Student: What is the target, and where does the binder sit?

Tutor: It is a predicted transcriptional regulator from Eubacteriales, or possibly one domain of it. The binder, a nanobody, covers a patch of helices and loops, including the target's C-terminal tail. All structures and binding outcomes here come from computer prediction, not measurement.

Student: Here is the target sequence: MLYTERIKALRSDHDLNQTQVARAIHVAQTTYSDYEKGKVRIPVECLIQLAKFYDVDMNYITGVSDTLQPFPHA

And the starting nanobody, numbered sequentially rather than by an antibody scheme: QWQLVESGGGLVQAGGSLRLSCTASGFTFSISRMGWYRQTAGNEREWVAFISSLDITVYADSVKGRFTISRDNAKNTVYLQMNSLKPEDTAVYYCAAATLRYGVRYRRVDKYWGQGTPVTVSS

Predicted starting complex, target first:
Amino acid sequence: MLYTERIKALRSDHDLNQTQVARAIHVAQTTYSDYEKGKVRIPVECLIQLAKFYDVDMNYITGVSDTLQPFPHA
Amino acid sequence: QWQLVESGGGLVQAGGSLRLSCTASGFTFSISRMGWYRQTAGNEREWVAFISSLDITVYADSVKGRFTISRDNAKNTVYLQMNSLKPEDTAVYYCAAATLRYGVRYRRVDKYWGQGTPVTVSS
């Protein structure tokens, strides 16, 4: 699964709008919208912040795995 | 059976402070994203703040700088510290939780709502 599809599905499943998620990762809403659409490539740092926000691992947020696992704790 | 129980609401004068609490049971609090919403008569429920299971906090513009969300996983409790209260903050405040199911391919977010605690800010 493409990471753009994965992050959109995570947001929809949580009933969040793009503004709420954009604030969680400290970007403008329009920038976050461009990430979901695939218009701009998402920085890895933003993916890490999304993974932490949803508490999912990087294998899940990137679409490499379809199995939900929590973000690693220290 | 899950439960979210809000407390700490009441009447306060403008400029005052209140601390809301929400205690959870019947689901895994430590992996849940917790949040506060509010609703005034005749209007839709408005998002106020979230705190993720990893302590990432997000605030609505209308409360940023005045409200602080926090959590205590040992007590299964989320808090909303409300400072510099305004008459516009008058609402019923609801606690909410969103919980992922780990170890499965099927995405499901379990959602839980409290019954609400009323807050009135007099001018």
């Amino acid at each position: 699964m493409l990471y753009t599809e994965r992050i959109k599905a995570l947001r929809s499943d949580h009933d969040l709008n793009q503004t709420q998620v954009a604030r969680a990762i400290h970007v403008a809403q329009t920038t976050y919208s461009d990430y979901e659409k695939g218009k701009v490539r998402i920085p890895v740092e933003c993916l890490i912040q999304l993974a932490k926000f949803y508490d999912v691992d990087m294998n899940y947020i990137t679409g490499v795995s379809d199995t939900l696992q929590p973000f690693p704790h220290a | 059976q899950w439960q979210l129980v809000e407390s700490g609401g009441g009447l306060v004068q403008a400029g005052g402070s209140l601390r809301l609490s929400c205690t959870a049971s019947g689901f895994t609090f430590s992996i849940s994203r917790m949040g506060w919403y509010r609703q005034t008569a005749g209007n839709e429920r408005e998002w106020v703040a979230f705190i993720s299971s990893l302590d990432i906090t997000v605030y609505a513009d209308s409360v940023k700088g005045r409200f602080t969300i926090s959590r205590d996983n040992a007590k299964n409790t989320v808090y909303l510290q409300m400072n510099s209260l305004k008459p516009e903050d008058t609402a019923v405040y609801y606690c909410a939780a969103a919980t992922l199911r780990y170890g499965v391919r099927y995405r499901r977010v379990d959602k839980y709502w409290g019954q609400g605690t009323p807050v009135t800010v007099s001018s």

Each mutant is compared with the parent, the best design so far. What do the nanobody swaps S52D and G103S do?

Tutor: S52 in CDR2 rests on the target's F53, and G103 in CDR3 makes a backbone hydrogen bond with target L68. The pair is expected to hurt badly, and we keep the parent unless a mutant improves on it. No reliable pose emerges. A charge against an aromatic ring may be costly, but either swap could be responsible.

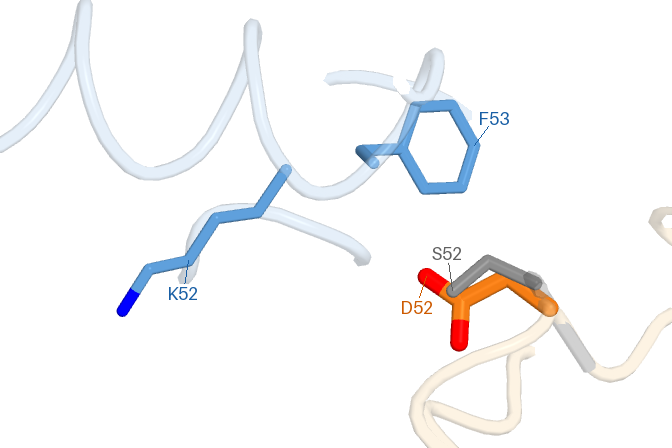
S52D beside target K52 and F53, with the old side chain gray, the new one orange and target residues blue. The close-ups each come from a single predicted structure, whose polar contacts are dashed; only those that persist from model to model count as bonds in the text.

Student: What about V109L?

Tutor: V109 in CDR3 lies against target D13 and H14. Leucine is expected to hurt. It touches the same residues, but the binder's R107 loses its salt bridge to target D13 while binder Y106 gains contacts, so the extra bulk may shift the loop.

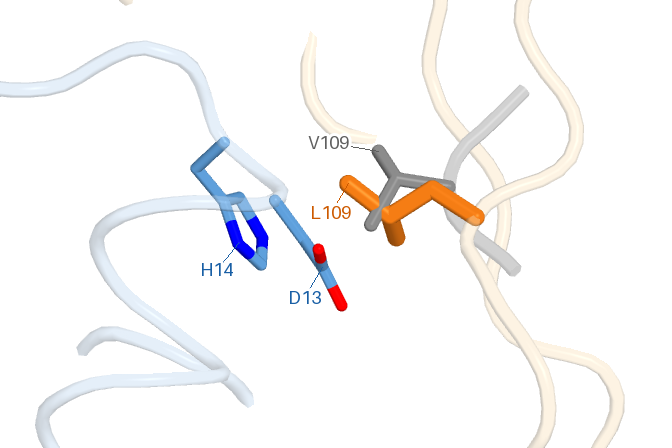
V109L beside target D13 and H14.

Student: And L54F?

Tutor: L54 in CDR2 nestles against target K52, D55 and F71. This swap is expected to help, and the mutant becomes the parent. Phenylalanine has the same partners, and its broad ring probably fits them better.

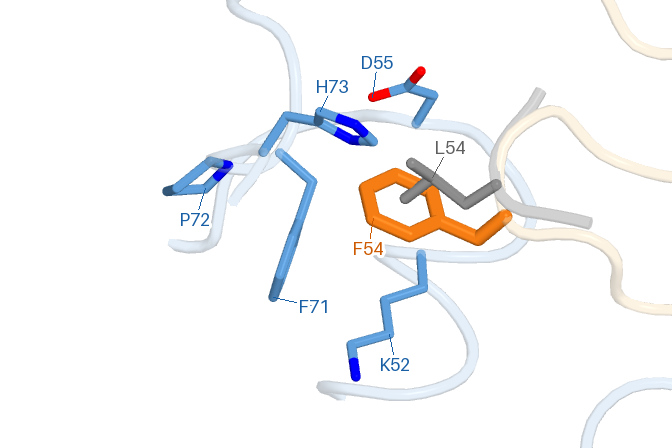
L54F among target K52, D55, F71 and H73.

Student: How do F50N, S52K and R101L fare?

Tutor: In CDR2, F50 covers target L16, Q20 and F53, and S52 also meets F53. R101 in CDR3 only grazes target L68. Together the swaps are expected to hurt severely. The binder cannot be placed with confidence, perhaps because polar groups now face a hydrophobic patch.

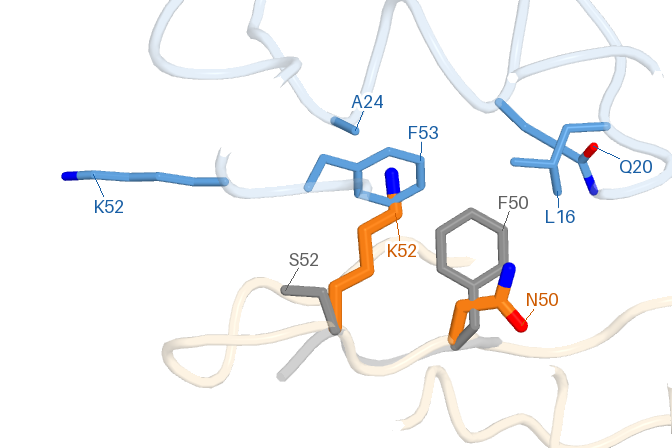
F50N and S52K, overlaid on the parent's pose, near target L16, Q20 and F53.

Student: What happens with L100S?

Tutor: L100 in CDR3 contacts target H14 and L68. Serine is expected to make little difference, so the parent stays. It merely brushes those residues and target Y54, suggesting that leucine's packing contributes little.

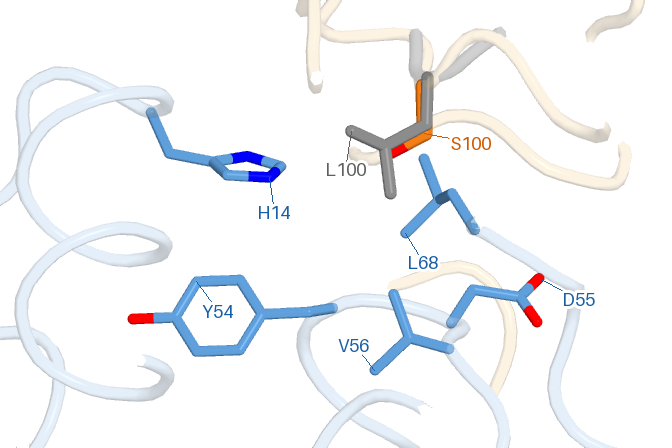
L100S near target H14, Y54 and L68.

Student: And V58I?

Tutor: V58 in CDR2 sits on target R23 and A24. Isoleucine is expected to help and is carried forward. It also reaches target Q20 and F53, which binder F50 gives up. The added carbon plausibly fills this space more snugly.

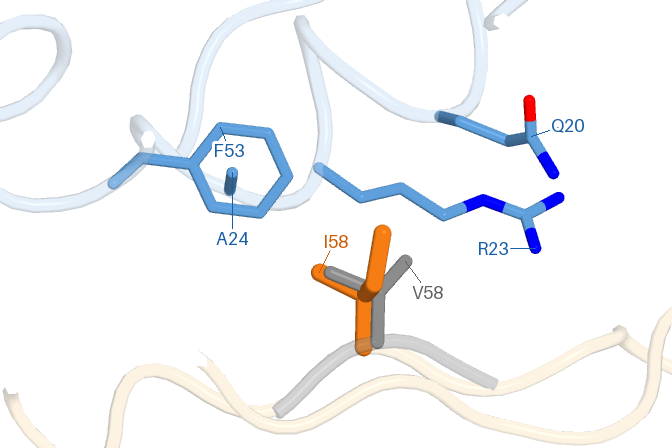
V58I against target Q20, R23, A24 and F53.

Student: What of F50S, S53N and I58Q?

Tutor: All are in CDR2. F50 touches target L16, S53 hydrogen-bonds to target D55, and I58 has the contacts just described. The combination is expected to hurt greatly. There is no trustworthy pose to inspect, though losing two hydrophobic side chains is a likely cause.

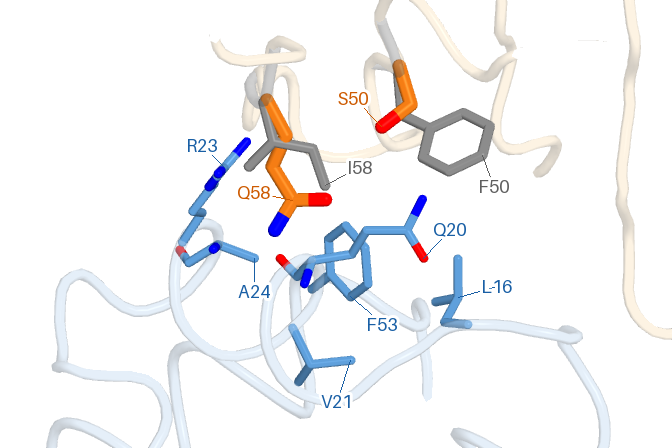
I58Q and F50S, overlaid on the parent's pose, near target L16, Q20, A24 and F53.

Student: What does S52W do?

Tutor: S52 leans on target F53, and tryptophan there is expected to hurt. It extends to target H14 and L16, but binder F54 loses target D55 and binder I56 loses target K52. The large ring seems to displace its neighbors.

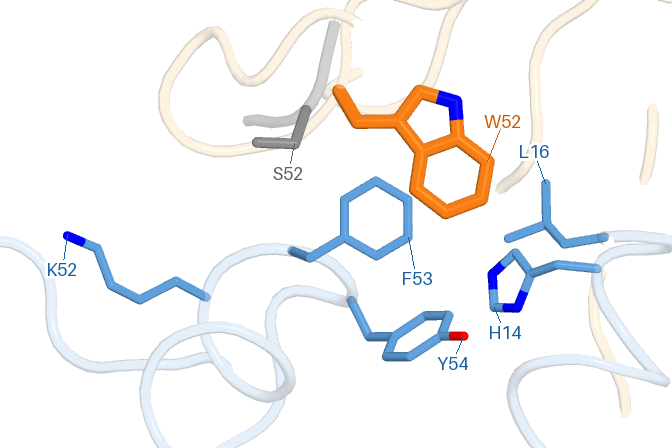
S52W near target H14, L16 and F53.

Student: And F54L?

Tutor: F54 now touches target K52, D55, F71 and H73. Going back to leucine is expected to hurt. The partners are unchanged, again suggesting that the ring fits them better.

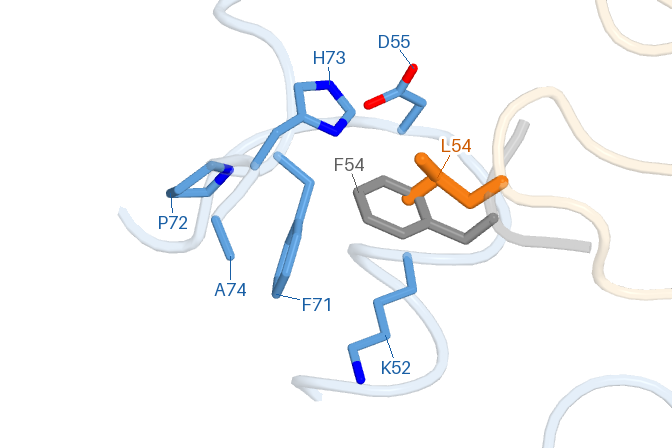
F54L among target K52, D55, F71 and H73.

Student: How about R105H?

Tutor: R105 in CDR3 forms a salt bridge with target D66. Binding is expected to stay about level, and the swap is not kept. Histidine lies against D66 and hydrogen-bonds to its backbone, which may compensate.

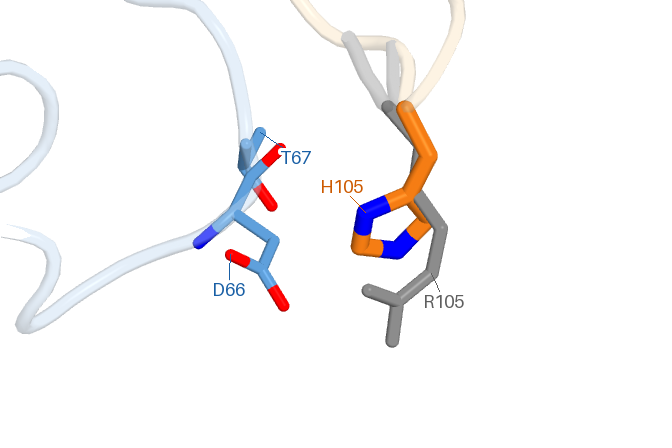
R105H beside target D66 and T67.

Student: What about I58N, Y102W and Y106E?

Tutor: I58 spans target Q20, R23, A24 and F53. In CDR3, Y102 hydrogen-bonds to the backbone of target D55 and lies along L68, Q69 and P70, while Y106 skims target D66 and L68. This mutant is expected to hurt a great deal. N58 bonds to the backbone of target Q20 but leaves A24 and F53, W102 keeps its packing without the hydrogen bond, and E106 has no stable partner. Any of these losses could matter.

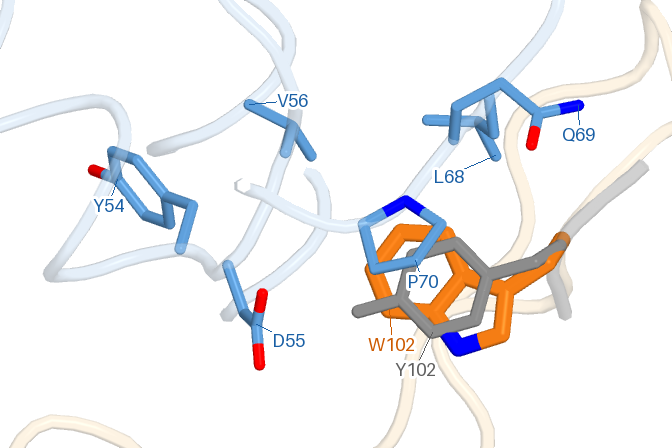
Y102W near target D55, V56, L68, Q69 and P70.

Student: And G103Y with K111Q?

Tutor: G103 pairs with the backbone of target L68. K111, also in CDR3, bonds to the backbone of target D13 and forms a salt bridge with D15. No real change is expected, so the parent stands. Y103 keeps the pairing and adds target Q69 and P70, while Q111 hardly reaches the target. A gain may offset a loss.

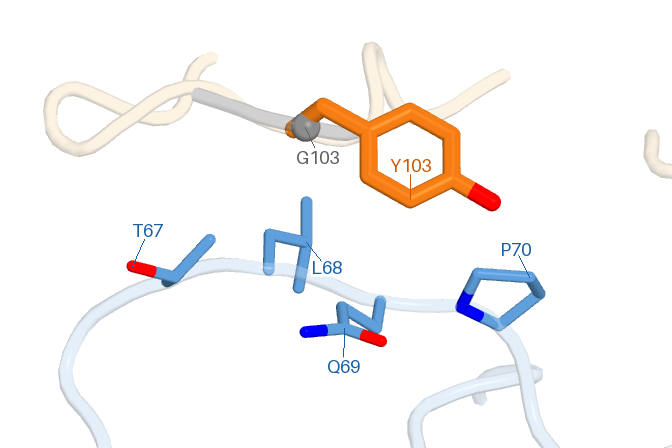
G103Y beside target L68, Q69 and P70.

Student: What does F54K do?

Tutor: F54 sits among target K52, D55, F71 and H73. Lysine is expected to hurt sharply. It retains only D55 and H73, and nearby CDR2 packing shifts. Lost aromatic contact and repulsion from target K52 are plausible reasons.

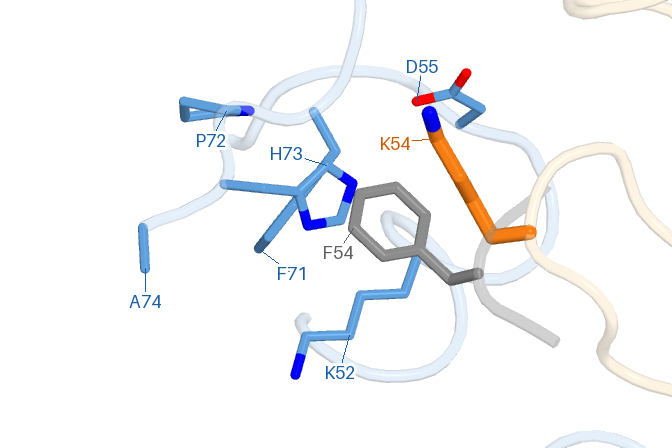
F54K near target K52, D55, F71 and H73.

Student: How do R33G, V104L and Y106N fare?

Tutor: R33 in CDR1 lightly touches target H14, L16 and F53. V104 in CDR3 pairs with the backbone of target L68, and Y106 grazes target D66 and L68. The set is expected to hurt. L104 keeps its bond, but G33 and N106 make no lasting contact, and binder F50 moves from target L16 to F53. No single cause stands out.

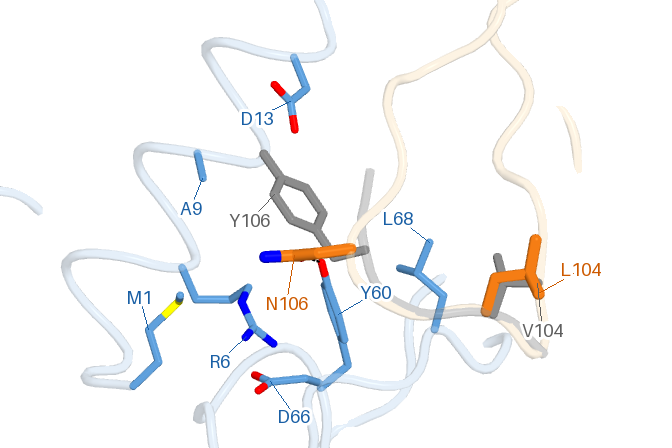
V104L and Y106N near target Y60, D66 and L68.

Student: And S53R?

Tutor: S53 touches and hydrogen-bonds to target D55. Arginine is expected to hurt badly. It does form a salt bridge with D55, but binder S52 comes off target F53. The long side chain probably fits poorly despite its complementary charge.

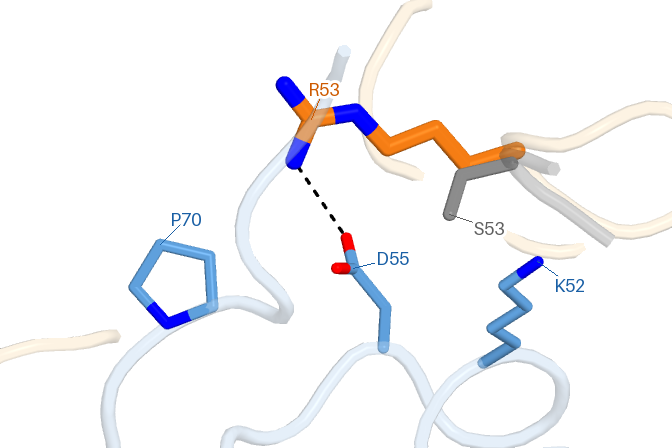
S53R near target K52, D55 and P70.

Student: What about V109G?

Tutor: V109 rests on target D13 and H14. Glycine is expected to hurt severely. With no side chain it loses that packing, and it may also loosen the loop.

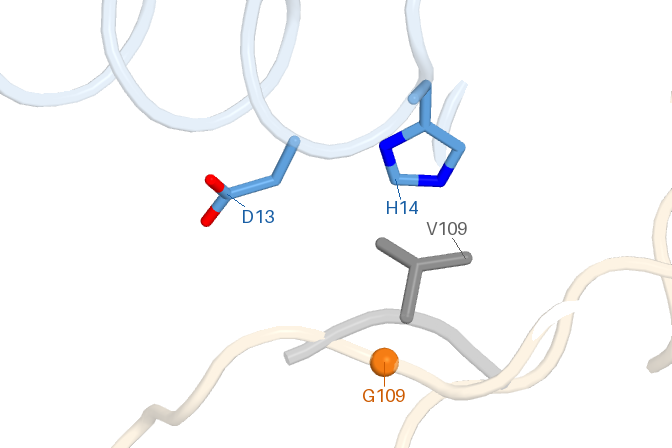
V109G beside target D13 and H14.

Student: And I31T with R107S?

Tutor: In this parent, I31 in CDR1 just brushes target D55, and R107 in CDR3 just brushes target D13. The pair is expected to help, and both are kept. T31 remains peripheral. S107 hydrogen-bonds to target D13, bonds through its backbone to Y60 and touches L68, while binder Y106 engages target D66. Serine may let the loop settle closer, though neither swap is tested alone.

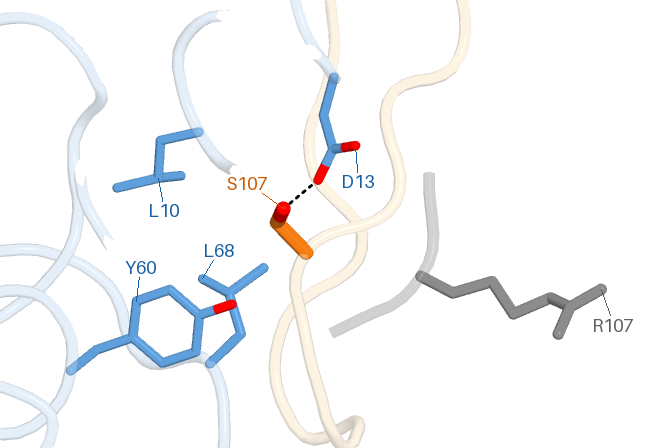
R107S near target D13, Y60 and L68, with the earlier binder overlaid on the mutant's pose.

Student: What do R33L, F50Y and V104T do?

Tutor: R33 skims target H14, L16 and F53, F50 lies on target L16, and V104 pairs with target L68. The trio is expected to help and gives the new parent. L33 settles on target F53, Y50 and T104 preserve the old contacts, and binder I56 gains target Q49. Better hydrophobic packing may contribute, but the credit cannot be divided.

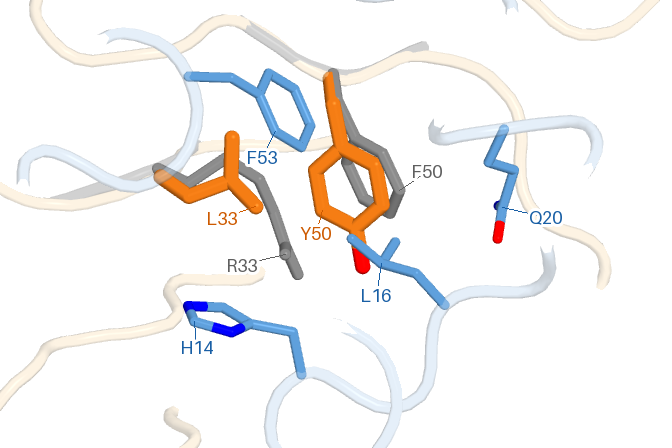
R33L and F50Y near target H14, L16, Q20 and F53.

Student: Which design is best overall?

Tutor: That mutant, which is predicted to bind far better than the start. It carries I31T, R33L, F50Y, L54F, V58I, V104T and R107S.

Its sequence is: QWQLVESGGGLVQAGGSLRLSCTASGFTFSTSLMGWYRQTAGNEREWVAYISSFDITIYADSVKGRFTISRDNAKNTVYLQMNSLKPEDTAVYYCAAATLRYGTRYSRVDKYWGQGTPVTVSS

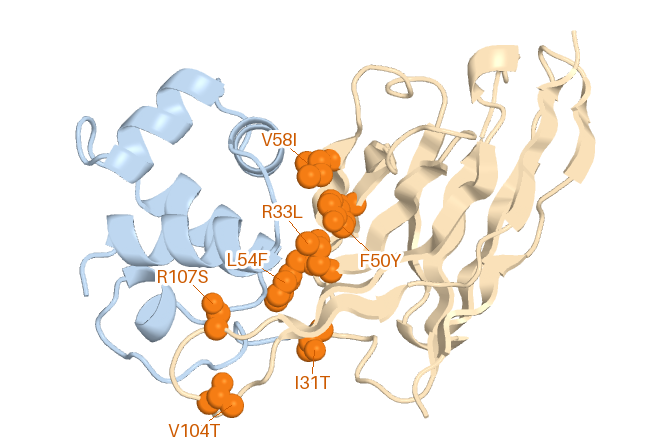
The final complex, with the target pale blue, the binder pale orange and side chains that differ from the start as orange spheres.

Student: So what does this target want from a binder?

Tutor: The predictions favor hydrophobic packing from CDR2: phenylalanine at 54 against target F71, isoleucine at 58 reaching target F53, and probably an aromatic at 50 over target L16. Small serines suit binder positions 52 and 53.

In CDR3, they favor valine at 109 over both leucine and glycine. The best design also keeps Y102 and the backbone bonds of 103 and 104 along the target's tail, with a small polar residue at 107 bonding to target D13. Binder positions 100 and 105 look more tolerant.

They argue against bulk at 52 or 53, lysine at 54 and, less certainly, trading hydrophobic residues at 50 and 58 for polar ones. Fit appears to matter more here than simply adding contacts or pairing charges.